Nanobody design against protein regulator of cytokinesis 1

This site mixes oily and charged chemistry on a largely helical surface. Aromatic and aliphatic side chains lie among glutamates, lysines and arginines, with an extended strand alongside, so a binder has to cover the nonpolar patches without stranding the charges between them. The target is protein regulator of cytokinesis 1 from Sciurus carolinensis, possibly a single domain of it, and the binder is a 123-residue nanobody (VHH). All structures and binding effects here are computed, and none is measured.

Target sequence: MKKVIEAIRVELARYWNQCFYSQEQRQVFAPYYAEDYTENLLQLHDAEIVWLRNYYEVHKELFEGVQKWEESWRLFLEFERKASDPSRFTNQGGNLLKEEKQ

Starting nanobody: QVQLQESGGGLVQAGGSLRLSCTASGRGFIIIFMGWFRQAPGKEREFVATVNLLSGSTDYADSVKGRFTISRDNAKNTVYLQMNSLKPEDTAVYYCAAFFMNPDNPNSAYLYWGQGTQVTVSS

The two are predicted to dock like this:
Amino acid sequence: MKKVIEAIRVELARYWNQCFYSQEQRQVFAPYYAEDYTENLLQLHDAEIVWLRNYYEVHKELFEGVQKWEESWRLFLEFERKASDPSRFTNQGGNLLKEEKQ
Amino acid sequence: QVQLQESGGGLVQAGGSLRLSCTASGRGFIIIFMGWFRQAPGKEREFVATVNLLSGSTDYADSVKGRFTISRDNAKNTVYLQMNSLKPEDTAVYYCAAFFMNPDNPNSAYLYWGQGTQVTVSS
Repeated sequence: MKKVIEAIRVELARYWNQCFYSQEQRQVFAPYYAEDYTENLLQLHDAEIVWLRNYYEVHKELFEGVQKWEESWRLFLEFERKASDPSRFTNQGGNLLKEEKQ
Repeated sequence: QVQLQESGGGLVQAGGSLRLSCTASGRGFIIIFMGWFRQAPGKEREFVATVNLLSGSTDYADSVKGRFTISRDNAKNTVYLQMNSLKPEDTAVYYCAAFFMNPDNPNSAYLYWGQGTQVTVSS
């Protein structure tokens, strides 16, 4: 019982990371912190991971979009460090963004 | 549209401290990163610090590591740059930048810059 619940907790955390869950959002699932390893606790964890996997799949394009732009930002900063050349990026169509000044 | 408002610049003696603030306003966007860049007269813009507003991860230019700390307040869409042990070579206009996307079009993202705030460190 305990080992199965703890395995689900590892998977919950992985999906929470992929869905950019805040600490406050993670705390909504209070059973995550319970130490009474009962069948009821297991059932709550099973229901939560099934729901969370589906939530991820429904919004997959958005979450993958965010990951793409996180990588683009990392590359932009790497370029800024190595080359002193002015580097602008803005994007209209999924490429690196060009600079836009207000 | 995202708008950025910087504050906190000024004149300070070497060894002193300043705290910069930048508040983003606007709706319908996901701000992925905010950060600070600086430009001294006659020099190229250089990266200073950034924070991922989704994960909380931070990154710094080597020249400011250990002296500057970036932090966030997601409830206020505000980032802060705590600048300690300031040196004359930190003198520059400091620009807030925000990197954001429209969640309805995840194939497009935008980088907006603030107007800048002057930091002057006298010896």

Residues are numbered sequentially along each chain, not by an antibody scheme. Replacements are always in the binder, and target residues are marked as such. Each mutant is built on and compared with the parent sequence, meaning the best design up to that point.

Mutant 1. P103K/S108G/Y112L alters CDR3, where P103 grazes target L62, S108 grazes target W69 and Y112 rests against target E100. For this combination, the model expects binding to fall, and the parent sequence stays. The mutant cannot be placed reliably on the target. Trading a proline away and adding a glycine may loosen the loop, but the effects of the replacements cannot be separated.

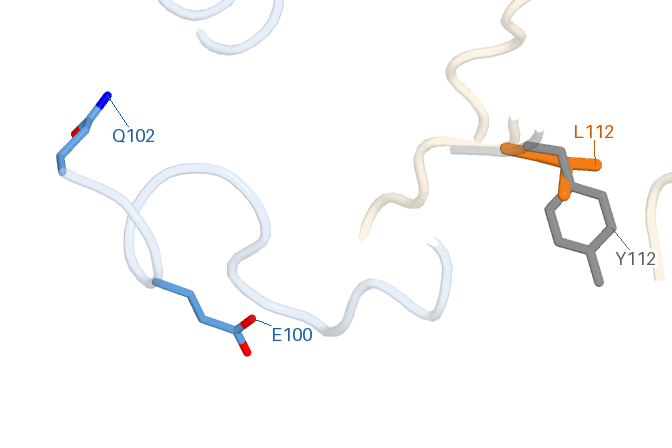
Y112L beside target E100 and Q102, with the old side chain in gray, the new one in orange and target residues in blue. Dashes in these pictures mark polar contacts in a single prediction; the discussion ignores those that don't recur across predictions.

Mutant 2. L111I changes a CDR3 leucine that lies against target W73 and F76 and forms a backbone hydrogen bond with target E100. This binder is predicted to bind much more weakly than the parent sequence and is dropped. Its position on the target is uncertain. Isoleucine is the same size but branches next to the backbone, which may make it hard to fit the aromatics while staying paired with the strand.

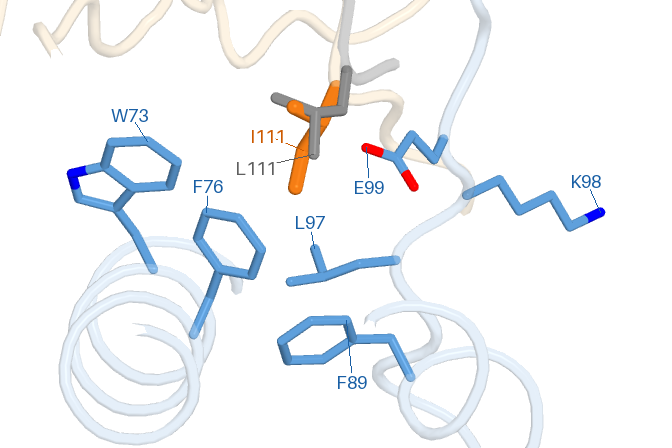
L111I among target W73, F76, L97 and E99.

Mutant 3. S55R replaces a CDR2 serine that has no lasting contact with the target. As a result, predicted affinity increases greatly, and this mutant becomes the parent sequence. The arginine forms a salt bridge with target E70, lies against target F20 and E70, and hydrogen-bonds to the backbone of target N17. Framework W113 also gains a backbone hydrogen bond with target E100. A long, positive side chain probably suits this spot because it reaches both an acid and a ring that serine cannot.

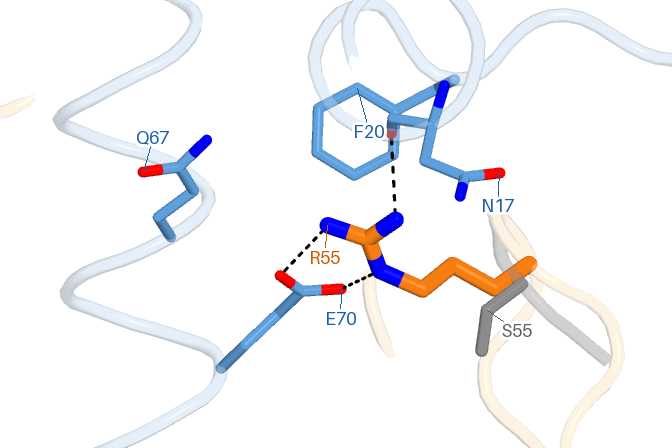
S55R with target N17, F20 and E70.

Mutant 4. F99I changes the CDR3 phenylalanine that touches target W69, W73 and L97. For F99I, the model expects binding to fall, so F99 stays. Isoleucine keeps target W73 and L97 but loses W69, which binder M101 now touches. Its shape may fit this hydrophobic cluster less well.

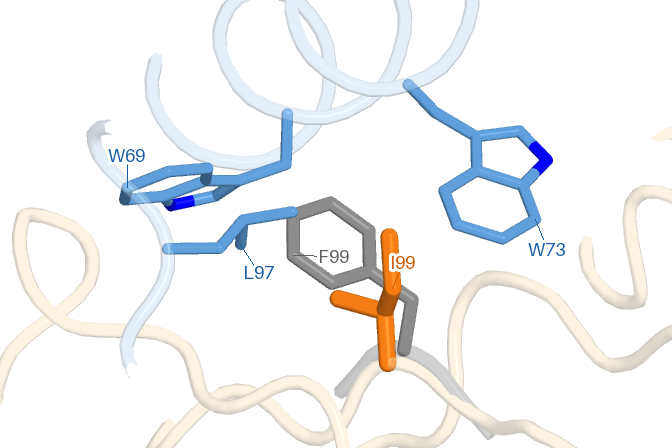
F99I with target W69, W73 and L97.

Mutant 5. A109W replaces a CDR3 alanine that sits against target W69. The mutant is expected to bind far more weakly than the parent sequence and is set aside. No dependable arrangement of the complex emerges. A space that suits a methyl group probably cannot take an indole ring.

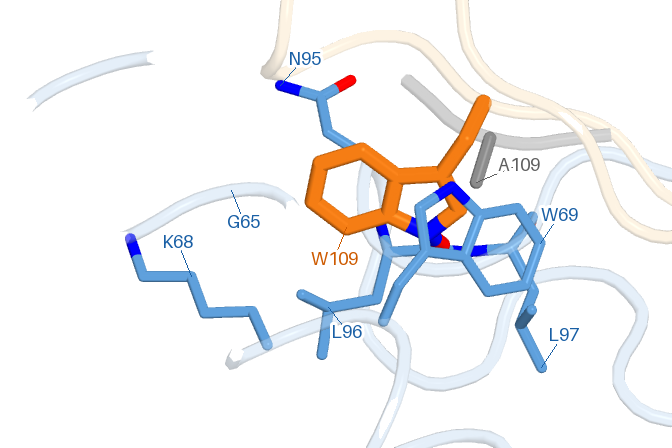
A109W near target G65, K68, W69 and L97.

Mutant 6. I32W/M101H/P106I changes I32 in CDR1, which touches target W69, and two CDR3 residues. M101 touches target V66, while P106 meets target E61 and hydrogen-bonds through its backbone to target W69. With these replacements, computed affinity decreases sharply, and none is kept. The binding geometry is unresolved. Added bulk and polarity around target W69 and V66 are plausible causes, though no single replacement can be blamed.

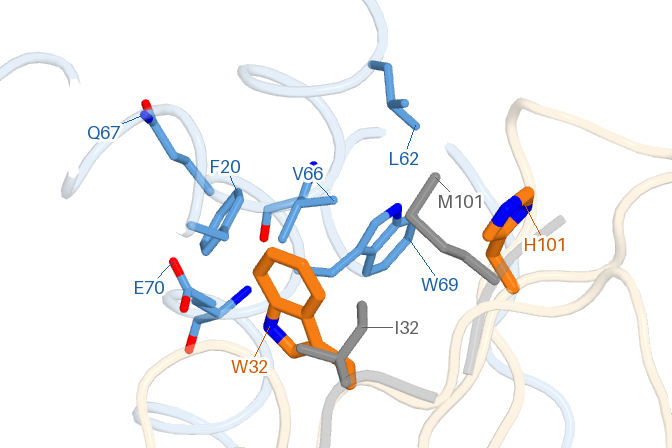
I32W and M101H laid onto the parent's pose, near target L62, V66, W69 and E70.

Mutant 7. A109L puts leucine in place of the alanine against target W69. Here the model expects binding to fall steeply, and A109 stays. Again the nanobody finds no convincing position. Leucine is nonpolar and smaller than tryptophan, so the likely problem is that there is very little spare room.

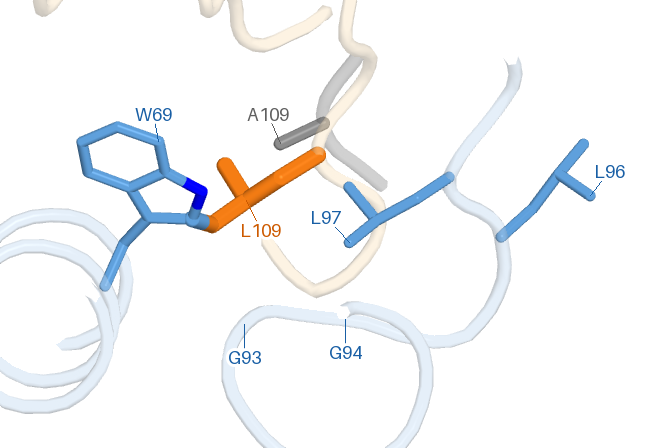
A109L near target W69, L96 and L97.

Mutant 8. Y110R replaces a CDR3 tyrosine that lies along target K98 in the parent sequence. This binder is predicted to bind more weakly and is not carried forward. The arginine makes no steady contact, and framework L4 loses its backbone hydrogen bond to target Q102. A ring can rest on the hydrocarbon stem of a lysine, whereas another positive charge is probably repelled.

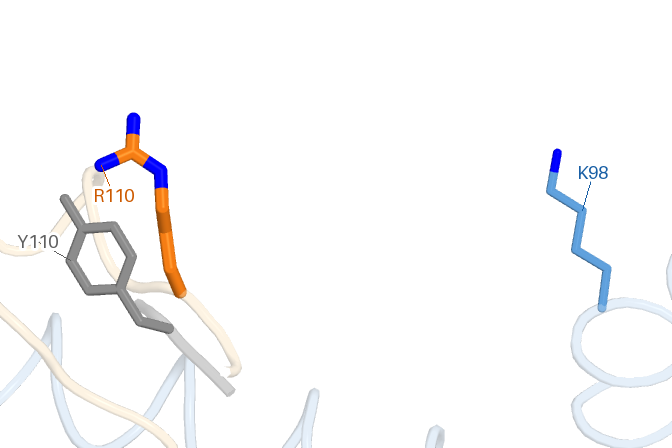
Y110R beside target K98.

Mutant 9. L54H changes a CDR2 leucine that touches target F20. As a result of L54H, modelled affinity decreases greatly, so the leucine stays. Histidine still touches target F20, and framework F37 loses target L77. The contacts do not explain so large a drop, although a polar ring may be a poor partner for this oily patch.

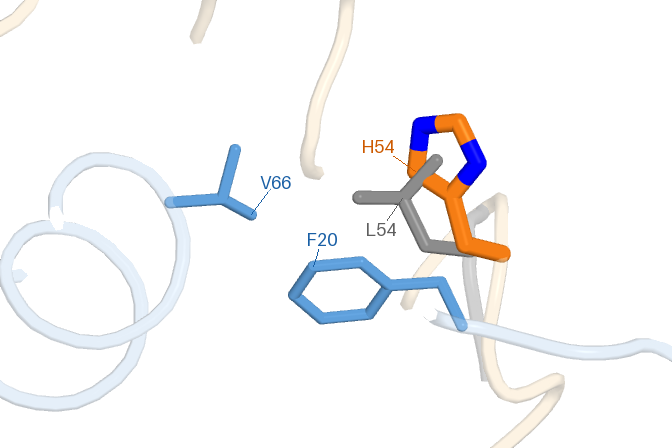
L54H with target F20 and V66.

Mutant 10. I30V/F33D/P106Y spans CDR1 and CDR3. I30 lightly touches target L62, F33 lies against target E70 and W73, and P106 contacts target E61 and W69. For this set, the model expects binding to fall, and the parent sequence is retained. V30 skims target V66, D33 hydrogen-bonds to target W73 but leaves E70, and Y106 adds target L62 to the proline's contacts. An aspartate so near target E70 may cost more than the new contacts give, but it is not tested alone.

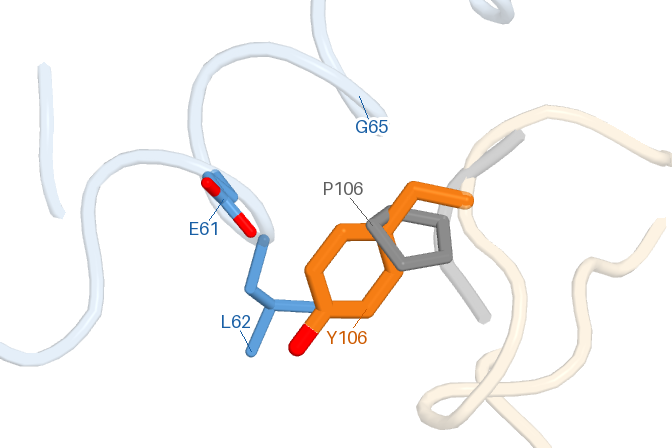
P106Y with target E61, L62 and G65.

Mutant 11. S108I/Y110F/L111V alters CDR3. S108 brushes target W69 and N95, and Y110 touches target K98. L111 contacts target W73, F76 and E99 and pairs its backbone with target K98 and E100. The mutant is predicted to bind much more weakly than the parent sequence and is discarded. I108 and F110 make no lasting contacts, while V111 keeps only target F76. Loss of the strand pairing is a likely contributor, and valine shares the branching of the isoleucine in mutant 2.

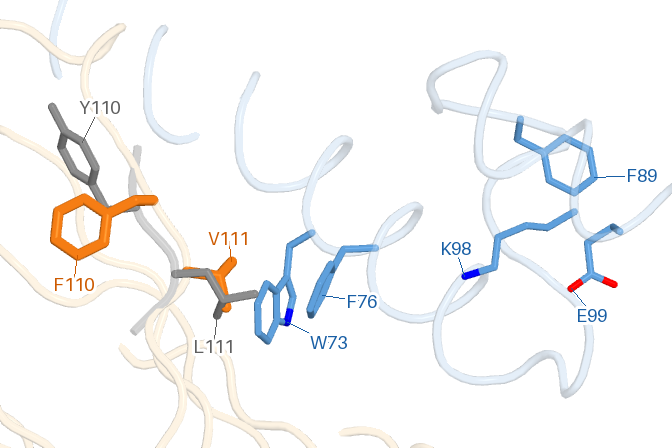
L111V and Y110F near target W73, F76, K98 and E99.

Mutant 12. A109Y places tyrosine where alanine meets target W69. With A109Y, predicted affinity decreases steeply, and the parent sequence is unchanged. The complex cannot be modelled with any certainty. Tryptophan, leucine and tyrosine all behave alike here, which points to size as the limit.

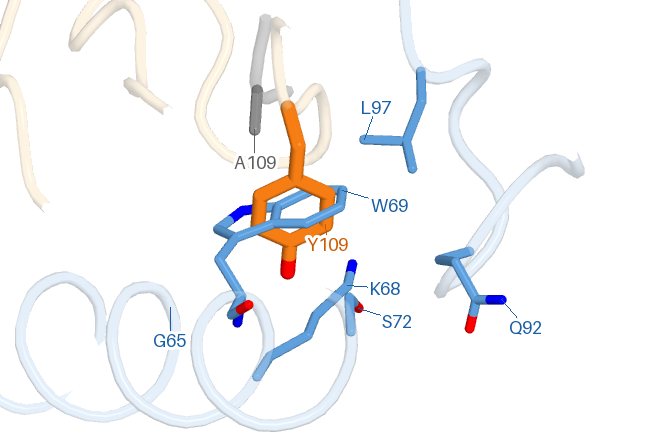
A109Y laid onto the parent's pose, near target K68, W69, S72 and L97.

Mutant 13. D59F/L111R/Y112S changes D59 in CDR2, which forms a salt bridge with target R81, and L111, which touches target W73 and F76 and pairs with the strand. It also changes Y112, which hydrogen-bonds to target E100 and touches target Q102. The model expects binding to fall a long way, so none is kept. F59 touches target L77 and R81 without a salt bridge, R111 makes only glancing contacts, and S112 loses its partners. Framework R45 also loses its salt bridge with target E80. Any of these losses could contribute.

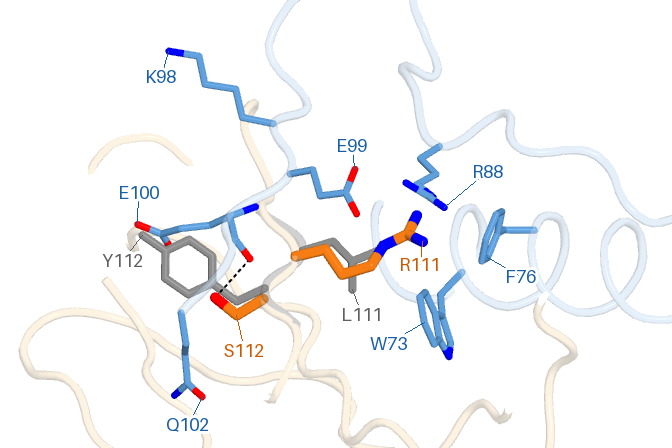
L111R and Y112S near target W73, F76, E99, E100 and Q102.

Mutant 14. M101Y/P106N/S108W changes CDR3 residues that touch target V66 (M101), target E61 and W69 (P106), and, lightly, target W69 and N95 (S108). This binder is expected to bind far more weakly than the parent sequence and is dropped. Its placement is too uncertain to read contacts from. The large new rings may crowd the loop against the helix, but the individual effects are unknown.

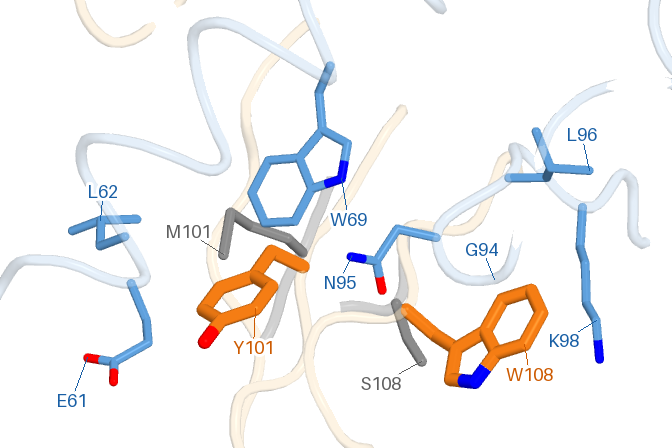
M101Y and S108W near target L62, W69, N95 and K98.

Mutant 15. N52T replaces the CDR2 asparagine that hydrogen-bonds to target E70. As a result, computed affinity decreases greatly, and N52 stays. Threonine touches target E70 without that bond, and framework F37 loses target F76 and L77. The position probably needs a hydrogen-bond donor with enough reach to meet the carboxylate.

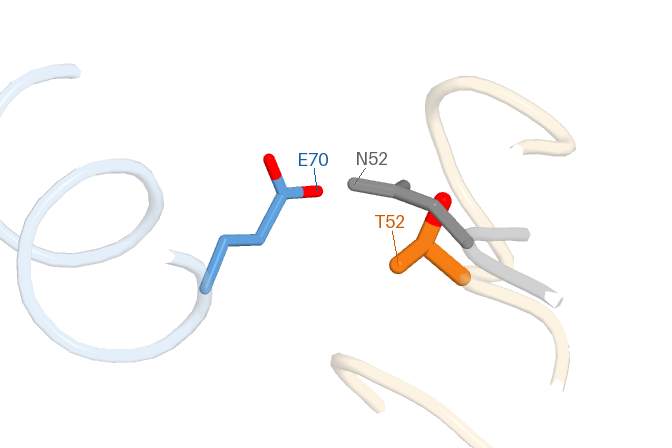
N52T beside target E70.

Mutant 16. F99L puts leucine in place of the ring that touches target W69, W73 and L97. For F99L, the model expects binding to hold about level, and the parent sequence is kept. Leucine retains only target W73, while binder M101 picks up target W69. A ring therefore seems dispensable. The contacts do not explain why leucine fares better than isoleucine, though branching next to the backbone may matter.

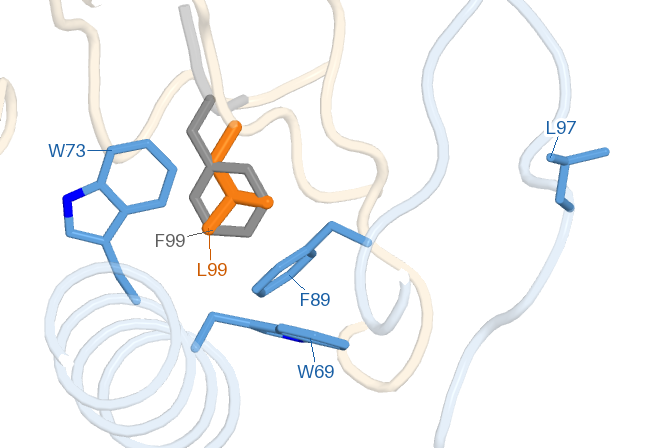
F99L with target W69, W73 and L97.

Mutant 17. F33Y/N52H/P106L changes all three CDRs. F33 lies against target E70 and W73, N52 hydrogen-bonds to target E70, and P106 contacts target E61 and W69. This binder is predicted to bind more strongly and becomes the parent sequence. Y33 keeps the same partners, H52 preserves the hydrogen bond and also presses against target E70, and L106 adds target L62 while keeping its backbone bond to target W69. Binder R55 loses its bond to target N17. Fuller coverage of the helix may explain the gain, but this mutant alone cannot apportion the credit.

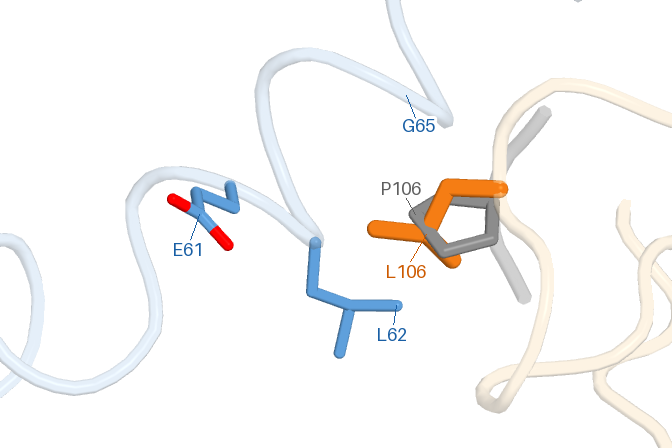
P106L with target E61, L62 and G65.

Mutant 18. Y33F removes the hydroxyl from the CDR1 ring that touches target E70 and W73, leaving H52 and L106 in place. With this reversion, predicted affinity decreases, so Y33 stays. Phenylalanine touches the same residues, but the nanobody shifts, with Y112 losing target E100 and W113 losing target K101. The hydroxyl appears to help in this background, although no hydrogen bond is seen that would explain why.

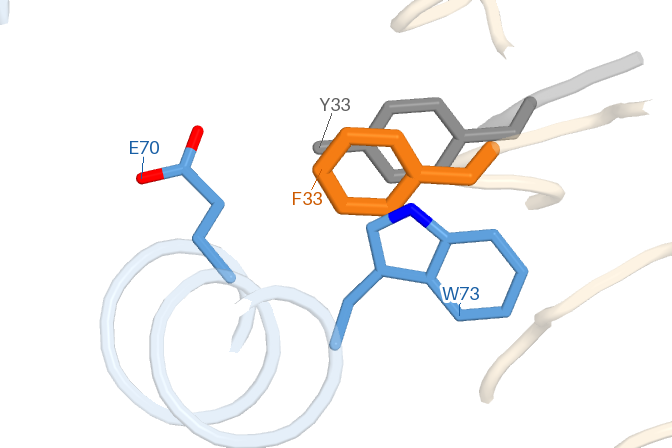
Y33F with target E70 and W73.

Mutant 19. F29Y/Y33F/L111I changes F29 in CDR1, which has no steady contact, and Y33, which touches target E70 and W73. It also changes L111, which touches target W73 and F76 and pairs with target K98 and E100. The model expects binding to fall sharply, and the parent sequence stands. Y29 remains free of the target and F33 keeps its partners. I111 touches target W73, F76 and L97 but lacks the backbone hydrogen bonds. Since Y33F alone costs less and L111I alone was very costly earlier, the lost strand pairing is a likely cause of the extra drop.

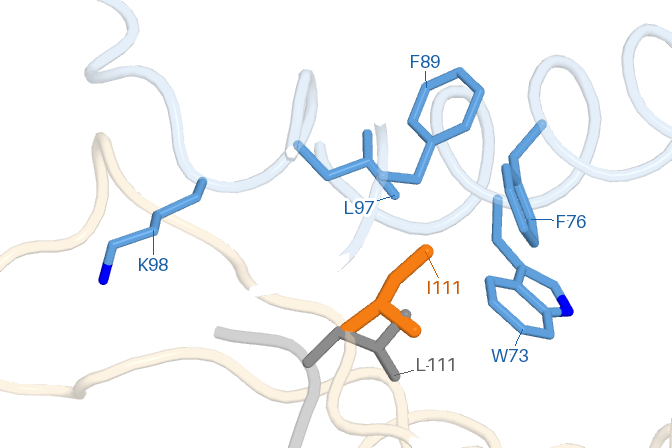
L111I among target W73, F76, L97 and K98.

The best design overall is mutant 17, which carries F33Y/N52H/S55R/P106L relative to the start. It is predicted to bind far more strongly than the starting nanobody, and its modelled interface is moderately confident.

Final nanobody: QVQLQESGGGLVQAGGSLRLSCTASGRGFIIIYMGWFRQAPGKEREFVATVHLLRGSTDYADSVKGRFTISRDNAKNTVYLQMNSLKPEDTAVYYCAAFFMNPDNLNSAYLYWGQGTQVTVSS

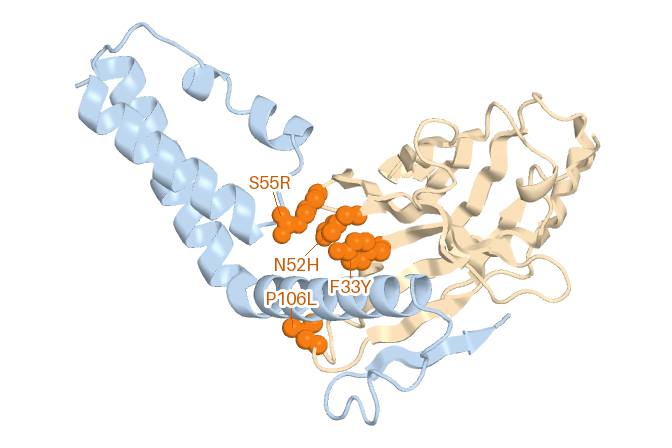
The final complex, with the target in pale blue, the binder in pale orange and side chains that differ from the start as orange spheres.

The predictions favor a binder that covers target W69, W73 and F76 with closely fitted nonpolar side chains and pairs its backbone with the target strand from K98 to Q102. That means leucine at binder position 111, phenylalanine or leucine at 99, nothing larger than alanine at 109, and tyrosine at 110 beside target K98. Around target E70 and F20, they favor arginine at 55, a far-reaching donor such as asparagine or histidine at 52, tyrosine at 33 and leucine at 54.

The final model also has binder M101 and L106 covering target L62, F37 and F47 covering target L77, and salt bridges from binder R45 to target E80 and E99 and from binder D59 to target R81, though none of these positions is tested alone. The changes to avoid, as computed, are bulk at 109, side chains branched next to the backbone at 52, 99 or 111, a positive charge at 110 and histidine at 54.